# Mutating a nanobody against the interleukin-1 receptor accessory protein

The target was an Ig-like C2-type domain of the human interleukin-1 receptor accessory protein: PPVIHSPNDHVVYEKEPGEELLIPCTVYFSFLMDSRNEVWWTIDGKKPDDITIDVTINESISHSRTEDETRTQILSIKKVTSEDLKRSYVCHARSAKGEVAKAAKVK

The starting binder was a nanobody (VHH) of 116 residues: QLQLVESGGGLVQAGGSMRLSCAASGSIIGVLMGWHRQAPGKQRELVAAIINEVTLYDDSVKGRFTISRDNTKNTVYLQMNSLKVEDTAVYYCARANEGNPSKYYWGQGTQVTVSS

In silico complex, binder last:
Amino acid sequence: PPVIHSPNDHVVYEKEPGEELLIPCTVYFSFLMDSRNEVWWTIDGKKPDDITIDVTINESISHSRTEDETRTQILSIKKVTSEDLKRSYVCHARSAKGEVAKAAKVK
Amino acid sequence: QLQLVESGGGLVQAGGSMRLSCAASGSIIGVLMGWHRQAPGKQRELVAAIINEVTLYDDSVKGRFTISRDNTKNTVYLQMNSLKVEDTAVYYCARANEGNPSKYYWGQGTQVTVSS
Repeated sequence: PPVIHSPNDHVVYEKEPGEELLIPCTVYFSFLMDSRNEVWWTIDGKKPDDITIDVTINESISHSRTEDETRTQILSIKKVTSEDLKRSYVCHARSAKGEVAKAAKVK
Repeated sequence: QLQLVESGGGLVQAGGSMRLSCAASGSIIGVLMGWHRQAPGKQRELVAAIINEVTLYDDSVKGRFTISRDNTKNTVYLQMNSLKVEDTAVYYCARANEGNPSKYYWGQGTQVTVSS
């Protein structure tokens, strides 16, 4: 199964309203033939496109010499609100071997 | 102690170009790095960020600024083209803190002044 390196269970994103929030979702995929590797964010259980928050998602894919890949999606909110600090931010990953998820701790 | 040292700032005419550098005392591999700026009387704001191969830009600089990095030199760059008077600010390099990723290590800043 995929391995989520970020967000990390041992860290907390502490922000004040008006600050930017940048959370990387960084996932390692060992090579699998014909795998459809995916990474995505949900906010309060919904895709960013399905909510009214001004959220930007940028993605890049890196390959190692063994054809393993790392995918990174940065979730960014330019100016967080006090409500944004109470939302659930979950990094999801899927491959042919399974699906994993990890919530970012925000307060 | 981690250190970030910015360089490359100065005075430039509008329409000109300038390249900023930020040398880190430790590895930047896998670390969220960024450039922020603070104009007189304004709050510090994000300009650009980079982690691995992913980049992010403020809308006001898209198409004009490029963030990049050299992992072997532990250095992050900001190439600024088509500079405008409103780009005048102190530019700060930022590095995410592994123990508290919502807090950044900051450099001391480098002044960029764009004259008309």

Residues are numbered sequentially along each chain, not by an antibody scheme. All structures and binding effects described here were predicted, and none was measured.

The site combined strands and loops. On the strands, target Leu22, Pro24, Thr26, Thr72 and Ile74 offered a largely nonpolar surface, accompanied by the polar stretch from Asn58 to Ser60. The binder met this region mainly with CDR2, while CDR3 lay against the target loop from His10 to Lys15. Each mutant was made from, and compared with, the best design so far, called the incumbent.

## 1. I51Y+P101I

Applied to the starting design, I51Y+P101I was predicted to favor binding, and the mutant became the incumbent. In CDR2, Ile51 had rested against target Pro24 and Ile74, and the larger tyrosine reached Thr72 as well. In CDR3, Ile101 kept proline's contacts with target Val11 and Tyr13 and added a main-chain hydrogen bond with Val12. Binder Thr55 lost its backbone hydrogen bond to target Asn58. Because the mutations arrived together, this comparison could credit neither alone.

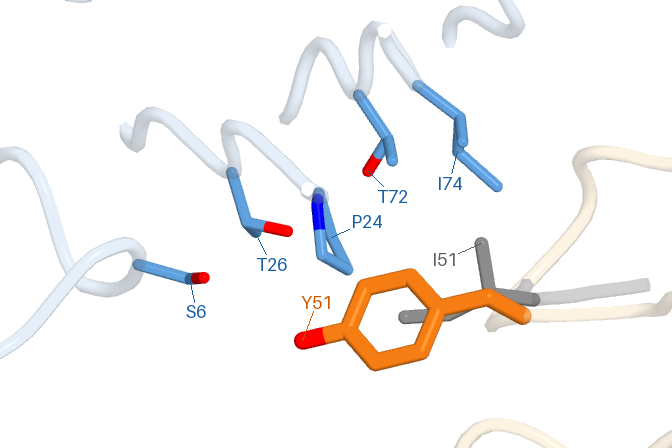
I51Y, with the old side chain in gray, the new in orange, and target residues including Pro24, Thr72 and Ile74 in blue. The close-ups each come from a single predicted structure, whose polar contacts are dashed; some don't hold up in repeat predictions, and the text doesn't count them.

## 2. N52L

The N52L mutant's modelled engagement with the target intensified, and the mutation was kept. Asn52 in CDR2 had formed a hydrogen bond to target Thr72, whereas leucine only grazed Thr26 and Thr72. A nonpolar side chain may have been cheaper to withdraw from water, but such faint contacts did not explain the gain.

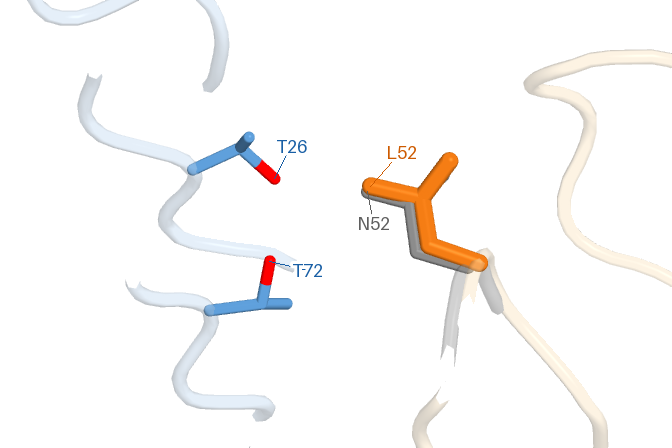
N52L beside target Thr26 and Thr72.

## 3. S102L

Placed in the incumbent, S102L seemed slightly favorable to predicted binding and was carried forward. Ser102 in CDR3 had touched target Tyr13 and shared a main-chain hydrogen bond with Val12. Leucine preserved both and extended to Val11. The added hydrophobic contact may have been partly offset elsewhere, since binder Leu46 and Tyr104 lost interactions with target Glu20.

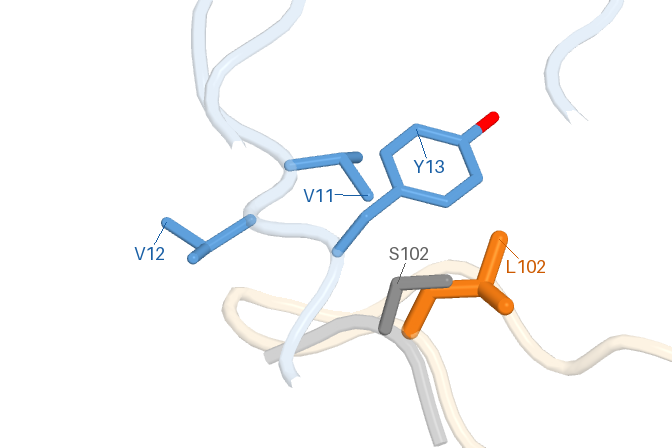
S102L with target Val11, Val12 and Tyr13.

## 4. L56N

Taken on its own, L56N was computed to disfavor binding severely, and the incumbent stood. Leu56 in CDR2 had lain against target Asn58 and Ile74. With asparagine there, the binder could no longer be placed reliably on the target, so no new contacts could be trusted. The two side chains are similar in size, which suggested that this position needed leucine's nonpolar character.

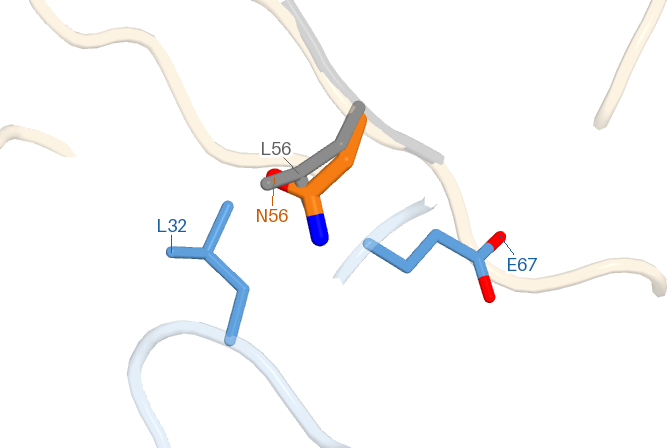
L56N, with the old binder laid onto the new pose and target Leu32 and Glu67 drawn.

## 5. I101P

With I101P, the binder was predicted to hold the target more firmly, so the original proline returned to the incumbent. Both residues contacted target Glu14. The difference lay nearby in CDR3, where the main-chain hydrogen bond with target Val12 passed from Asn100 to Gly99, and Asn100 settled against Val12. Proline restricts the backbone and may have steadied a useful loop shape. The result also pointed to I51Y as the likelier source of the first mutant's gain.

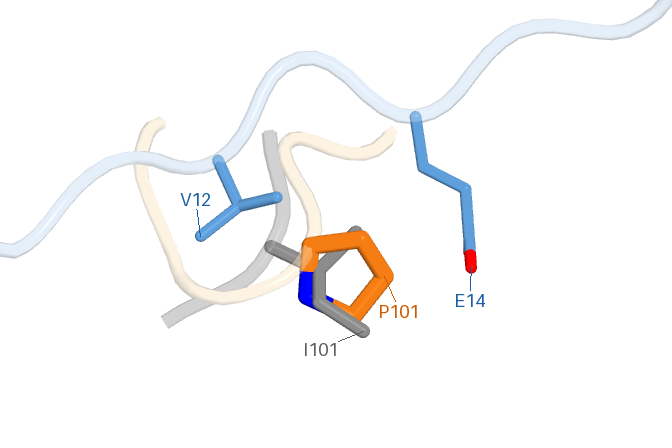
I101P near target Val12 and Glu14.

## 6. L102G

Applied to the incumbent, L102G favored computed binding and was adopted. Leucine's contacts with target Val11, Val12 and Tyr13 gave way to a hydrogen bond from the glycine backbone to target Lys15. Binder Asn100 left target Val12 and formed hydrogen bonds to the backbone and side chain of Glu14. Binder Pro101 shifted from target Glu14 to Val11, which binder Glu98 no longer touched. Glycine's conformational freedom plausibly allowed the loop to reseat itself.

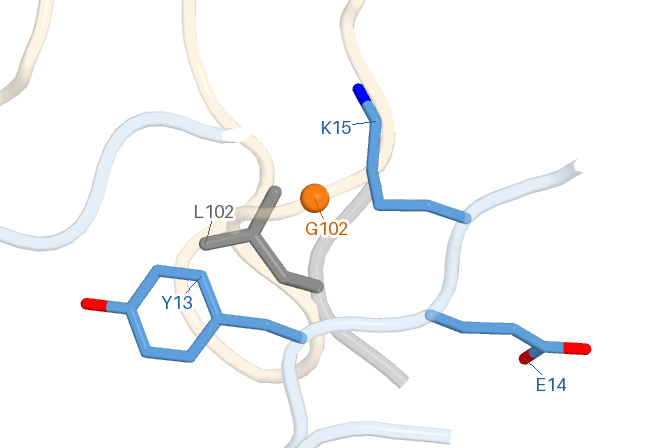
L102G with target Tyr13, Glu14 and Lys15, the old binder superimposed on the new pose.

## 7. V54A

The V54A mutant's predicted engagement remained about steady, and valine was retained. Val54 in CDR2 had spanned target Asn58, Glu59, Ser60, Thr72 and Ile74. Alanine still met Thr72 and Ile74, and its backbone formed a hydrogen bond to Ser60, perhaps compensating for the smaller surface. The bond between binder Gly99 and target Val12 disappeared without evident cost.

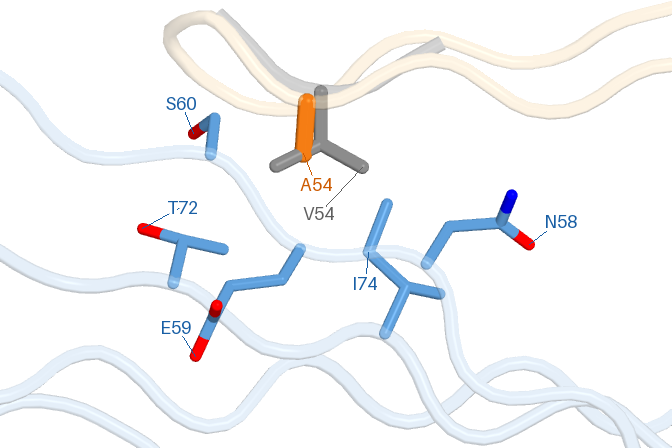
V54A among target Asn58, Glu59, Ser60, Thr72 and Ile74.

## 8. L52N

In the incumbent, the reversion L52N seemed inconsequential for modelled binding, and leucine stayed. Leu52 by now leaned on target Thr26, and asparagine exchanged that contact for its former hydrogen bond to Thr72. Binder Asn100 gained contact with target Glu14, while Gly99 lost its bond to target Val12. Leucine's earlier advantage apparently depended on the surrounding sequence.

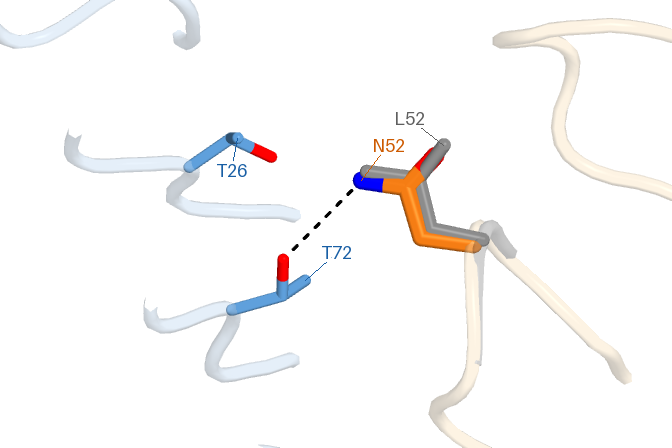
L52N beside target Thr26 and Thr72.

## 9. T55H

By itself, T55H appeared neutral for predicted binding and was not kept. Threonine and histidine at this CDR2 position both merely brushed target Asn58, so neither side chain probably contributed much. Binder Asn100 again drew against target Glu14 as Gly99 lost its bond to target Val12.

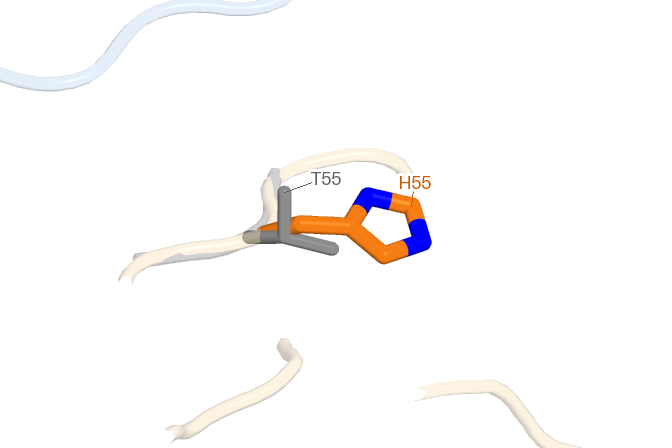
T55H, with no target residue close enough to be drawn.

## 10. Y51I

With Y51I, the binder was expected to hold the target less firmly, and tyrosine remained. Tyr51 had covered target Pro24 and Thr72, whereas isoleucine met Pro24 and Ile74. Binder His36 and Gly99 lost their hydrogen bonds to target Glu20 and Val12, respectively. New salt bridges, from binder Arg44 to target Glu20 and binder Lys103 to target Glu14, did not make up the difference. This reversion isolated position 51 and supported a benefit from tyrosine itself.

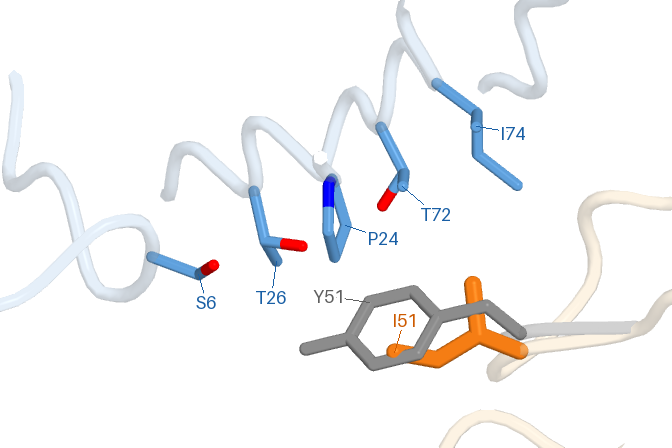
Y51I with target Pro24, Thr26, Thr72 and Ile74.

## 11. G99E

Applied to the incumbent, G99E was computed to be roughly neutral for binding and was set aside. Glycine's main-chain hydrogen bond with target Val12 was replaced by glancing contacts with His10, Val11 and Val12, while binder Asn100 gained contact with target Glu14. The bond to Val12 again looked dispensable.

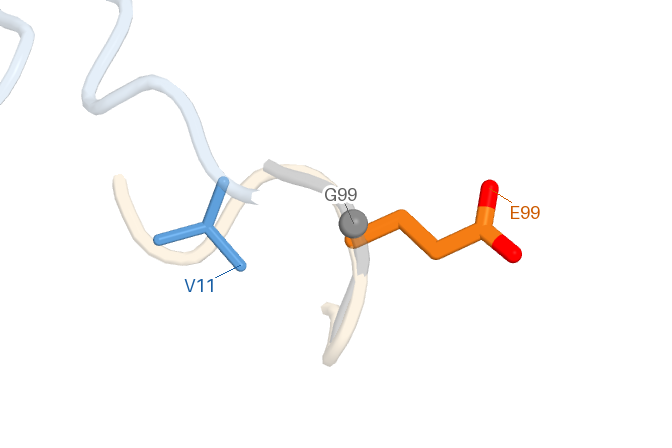
G99E near target Val11.

## 12. Y104K

The Y104K mutant's modelled engagement changed little, leaving the incumbent in place. Tyr104 in CDR3 had rested on target Glu20 and formed a hydrogen bond to it. Lysine made a salt bridge with Glu20 but also approached the positively charged target Lys15, so attraction and repulsion may have cancelled. Binder Asn100 once more added contact with target Glu14.

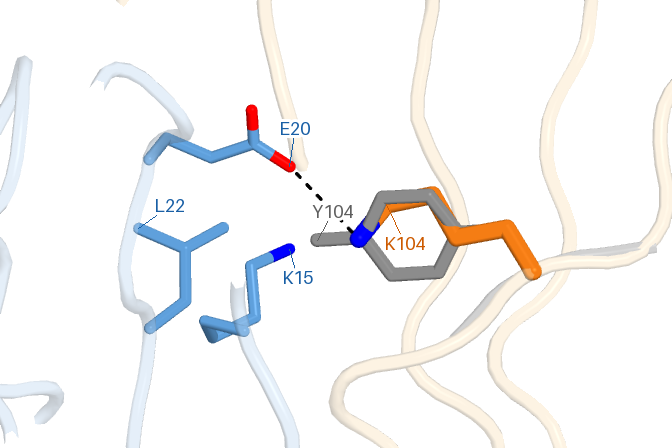
Y104K with target Lys15, Glu20 and Leu22.

## 13. Y51L

Placed in the incumbent, Y51L seemed slightly unfavorable to predicted binding and was discarded. Like isoleucine, leucine touched target Pro24 and Ile74 but missed Thr72, and the hydrogen bonds from binder His36 and Gly99 were lost. Binder Asn100 and Lys103 gained interactions with target Glu14. Both aliphatic replacements had fallen short, suggesting that tyrosine's broad ring suited this surface better.

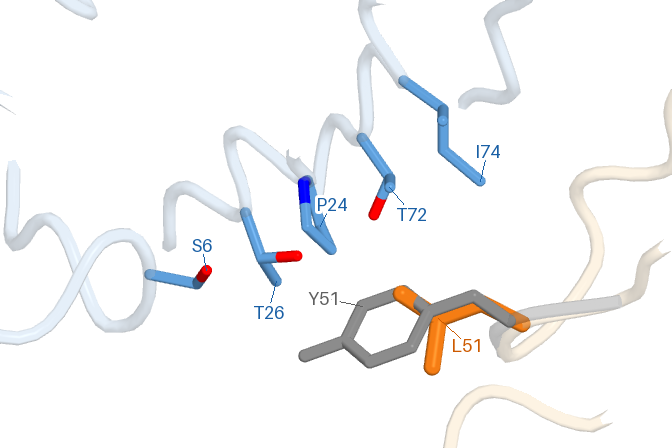
Y51L with target Pro24, Thr26, Thr72 and Ile74.

## 14. G102K

Taken alone, G102K was predicted to disfavor binding strongly, and glycine was retained. Lysine gave up the backbone hydrogen bond to target Lys15 and, like leucine before it, lay against Val11 and Tyr13 with a main-chain bond to Val12. Binder Asn100 abandoned its hydrogen bonds with target Glu14 for His10, Gly99 lost its bond, and Tyr51 gained one to target Thr26. A long side chain probably prevented the loop arrangement that glycine allowed, and a positive charge in the vicinity of target Lys15 may have added to the cost.

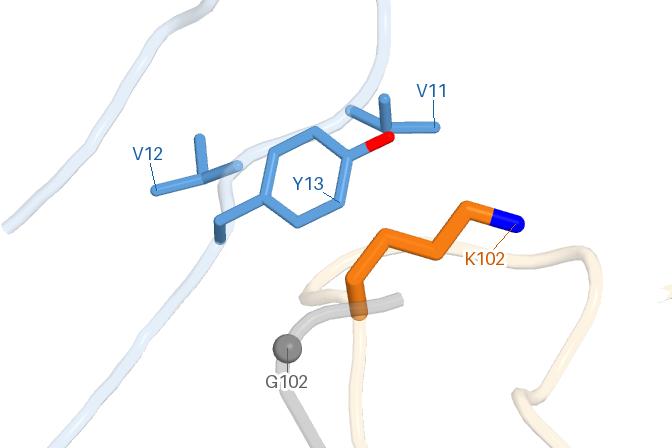
G102K with target Val11, Val12 and Tyr13, the old binder superimposed on the new pose.

## 15. V54L

With V54L, the binder was computed to hold the target less firmly, and the mutation was rejected. Leucine met the same target residues as valine: Asn58, Glu59, Ser60, Thr72 and Ile74. However, binder Leu56 lost contact with target Leu22. A new salt bridge from binder Glu45 to target Lys79 and added contact between binder Asn100 and target Glu14 did not compensate. Since alanine had been tolerated, excess bulk was a plausible cause.

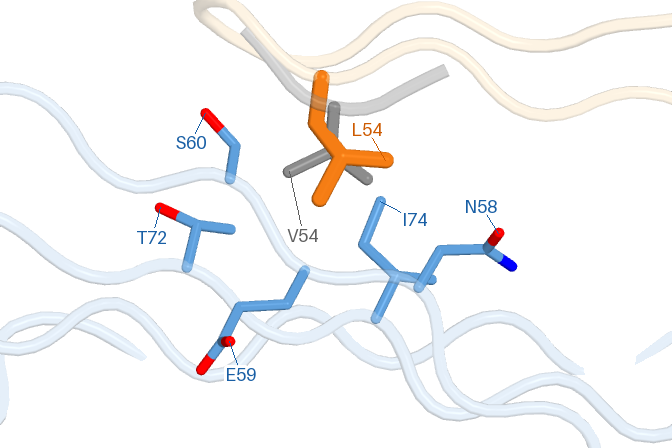
V54L among target Asn58, Glu59, Ser60, Thr72 and Ile74.

## The final design and what the target favors

The best design was the sixth mutant, which differed from the start by I51Y+N52L+S102G: QLQLVESGGGLVQAGGSMRLSCAASGSIIGVLMGWHRQAPGKQRELVAAIYLEVTLYDDSVKGRFTISRDNTKNTVYLQMNSLKVEDTAVYYCARANEGNPGKYYWGQGTQVTVSS

Its predicted binding was far better than that of the starting nanobody, and its interface was modelled with confidence.

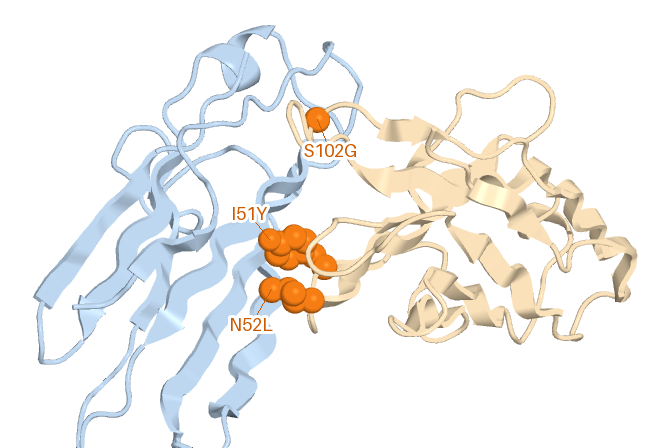
The final complex, with the target in pale blue, the binder in pale orange and the side chains that differ from the start as orange spheres.

On the target's strands, the predictions favored a largely hydrophobic CDR2: tyrosine at 51 over target Pro24 and Thr72, a small residue such as valine or alanine at 54, and leucine at 56 against target Leu22 and Ile74. Leucine at 52 helped in one background only. Around this core, binder Leu32 and Leu46 contacted target Leu22, His36 bonded to target Glu20, and Asp58 paired with target Lys78, although these positions were never mutated.

Along the target loop, the predictions favored proline at 101 followed by glycine at 102, an arrangement in which CDR3 formed hydrogen bonds to target Glu14 and Lys15. Binder positions 55, 99 and 104 each tolerated the replacement tried. The changes to avoid were, above all, polar asparagine at 56 and lysine at 102, followed by extra bulk at 54 and an aliphatic residue in place of the ring at 51.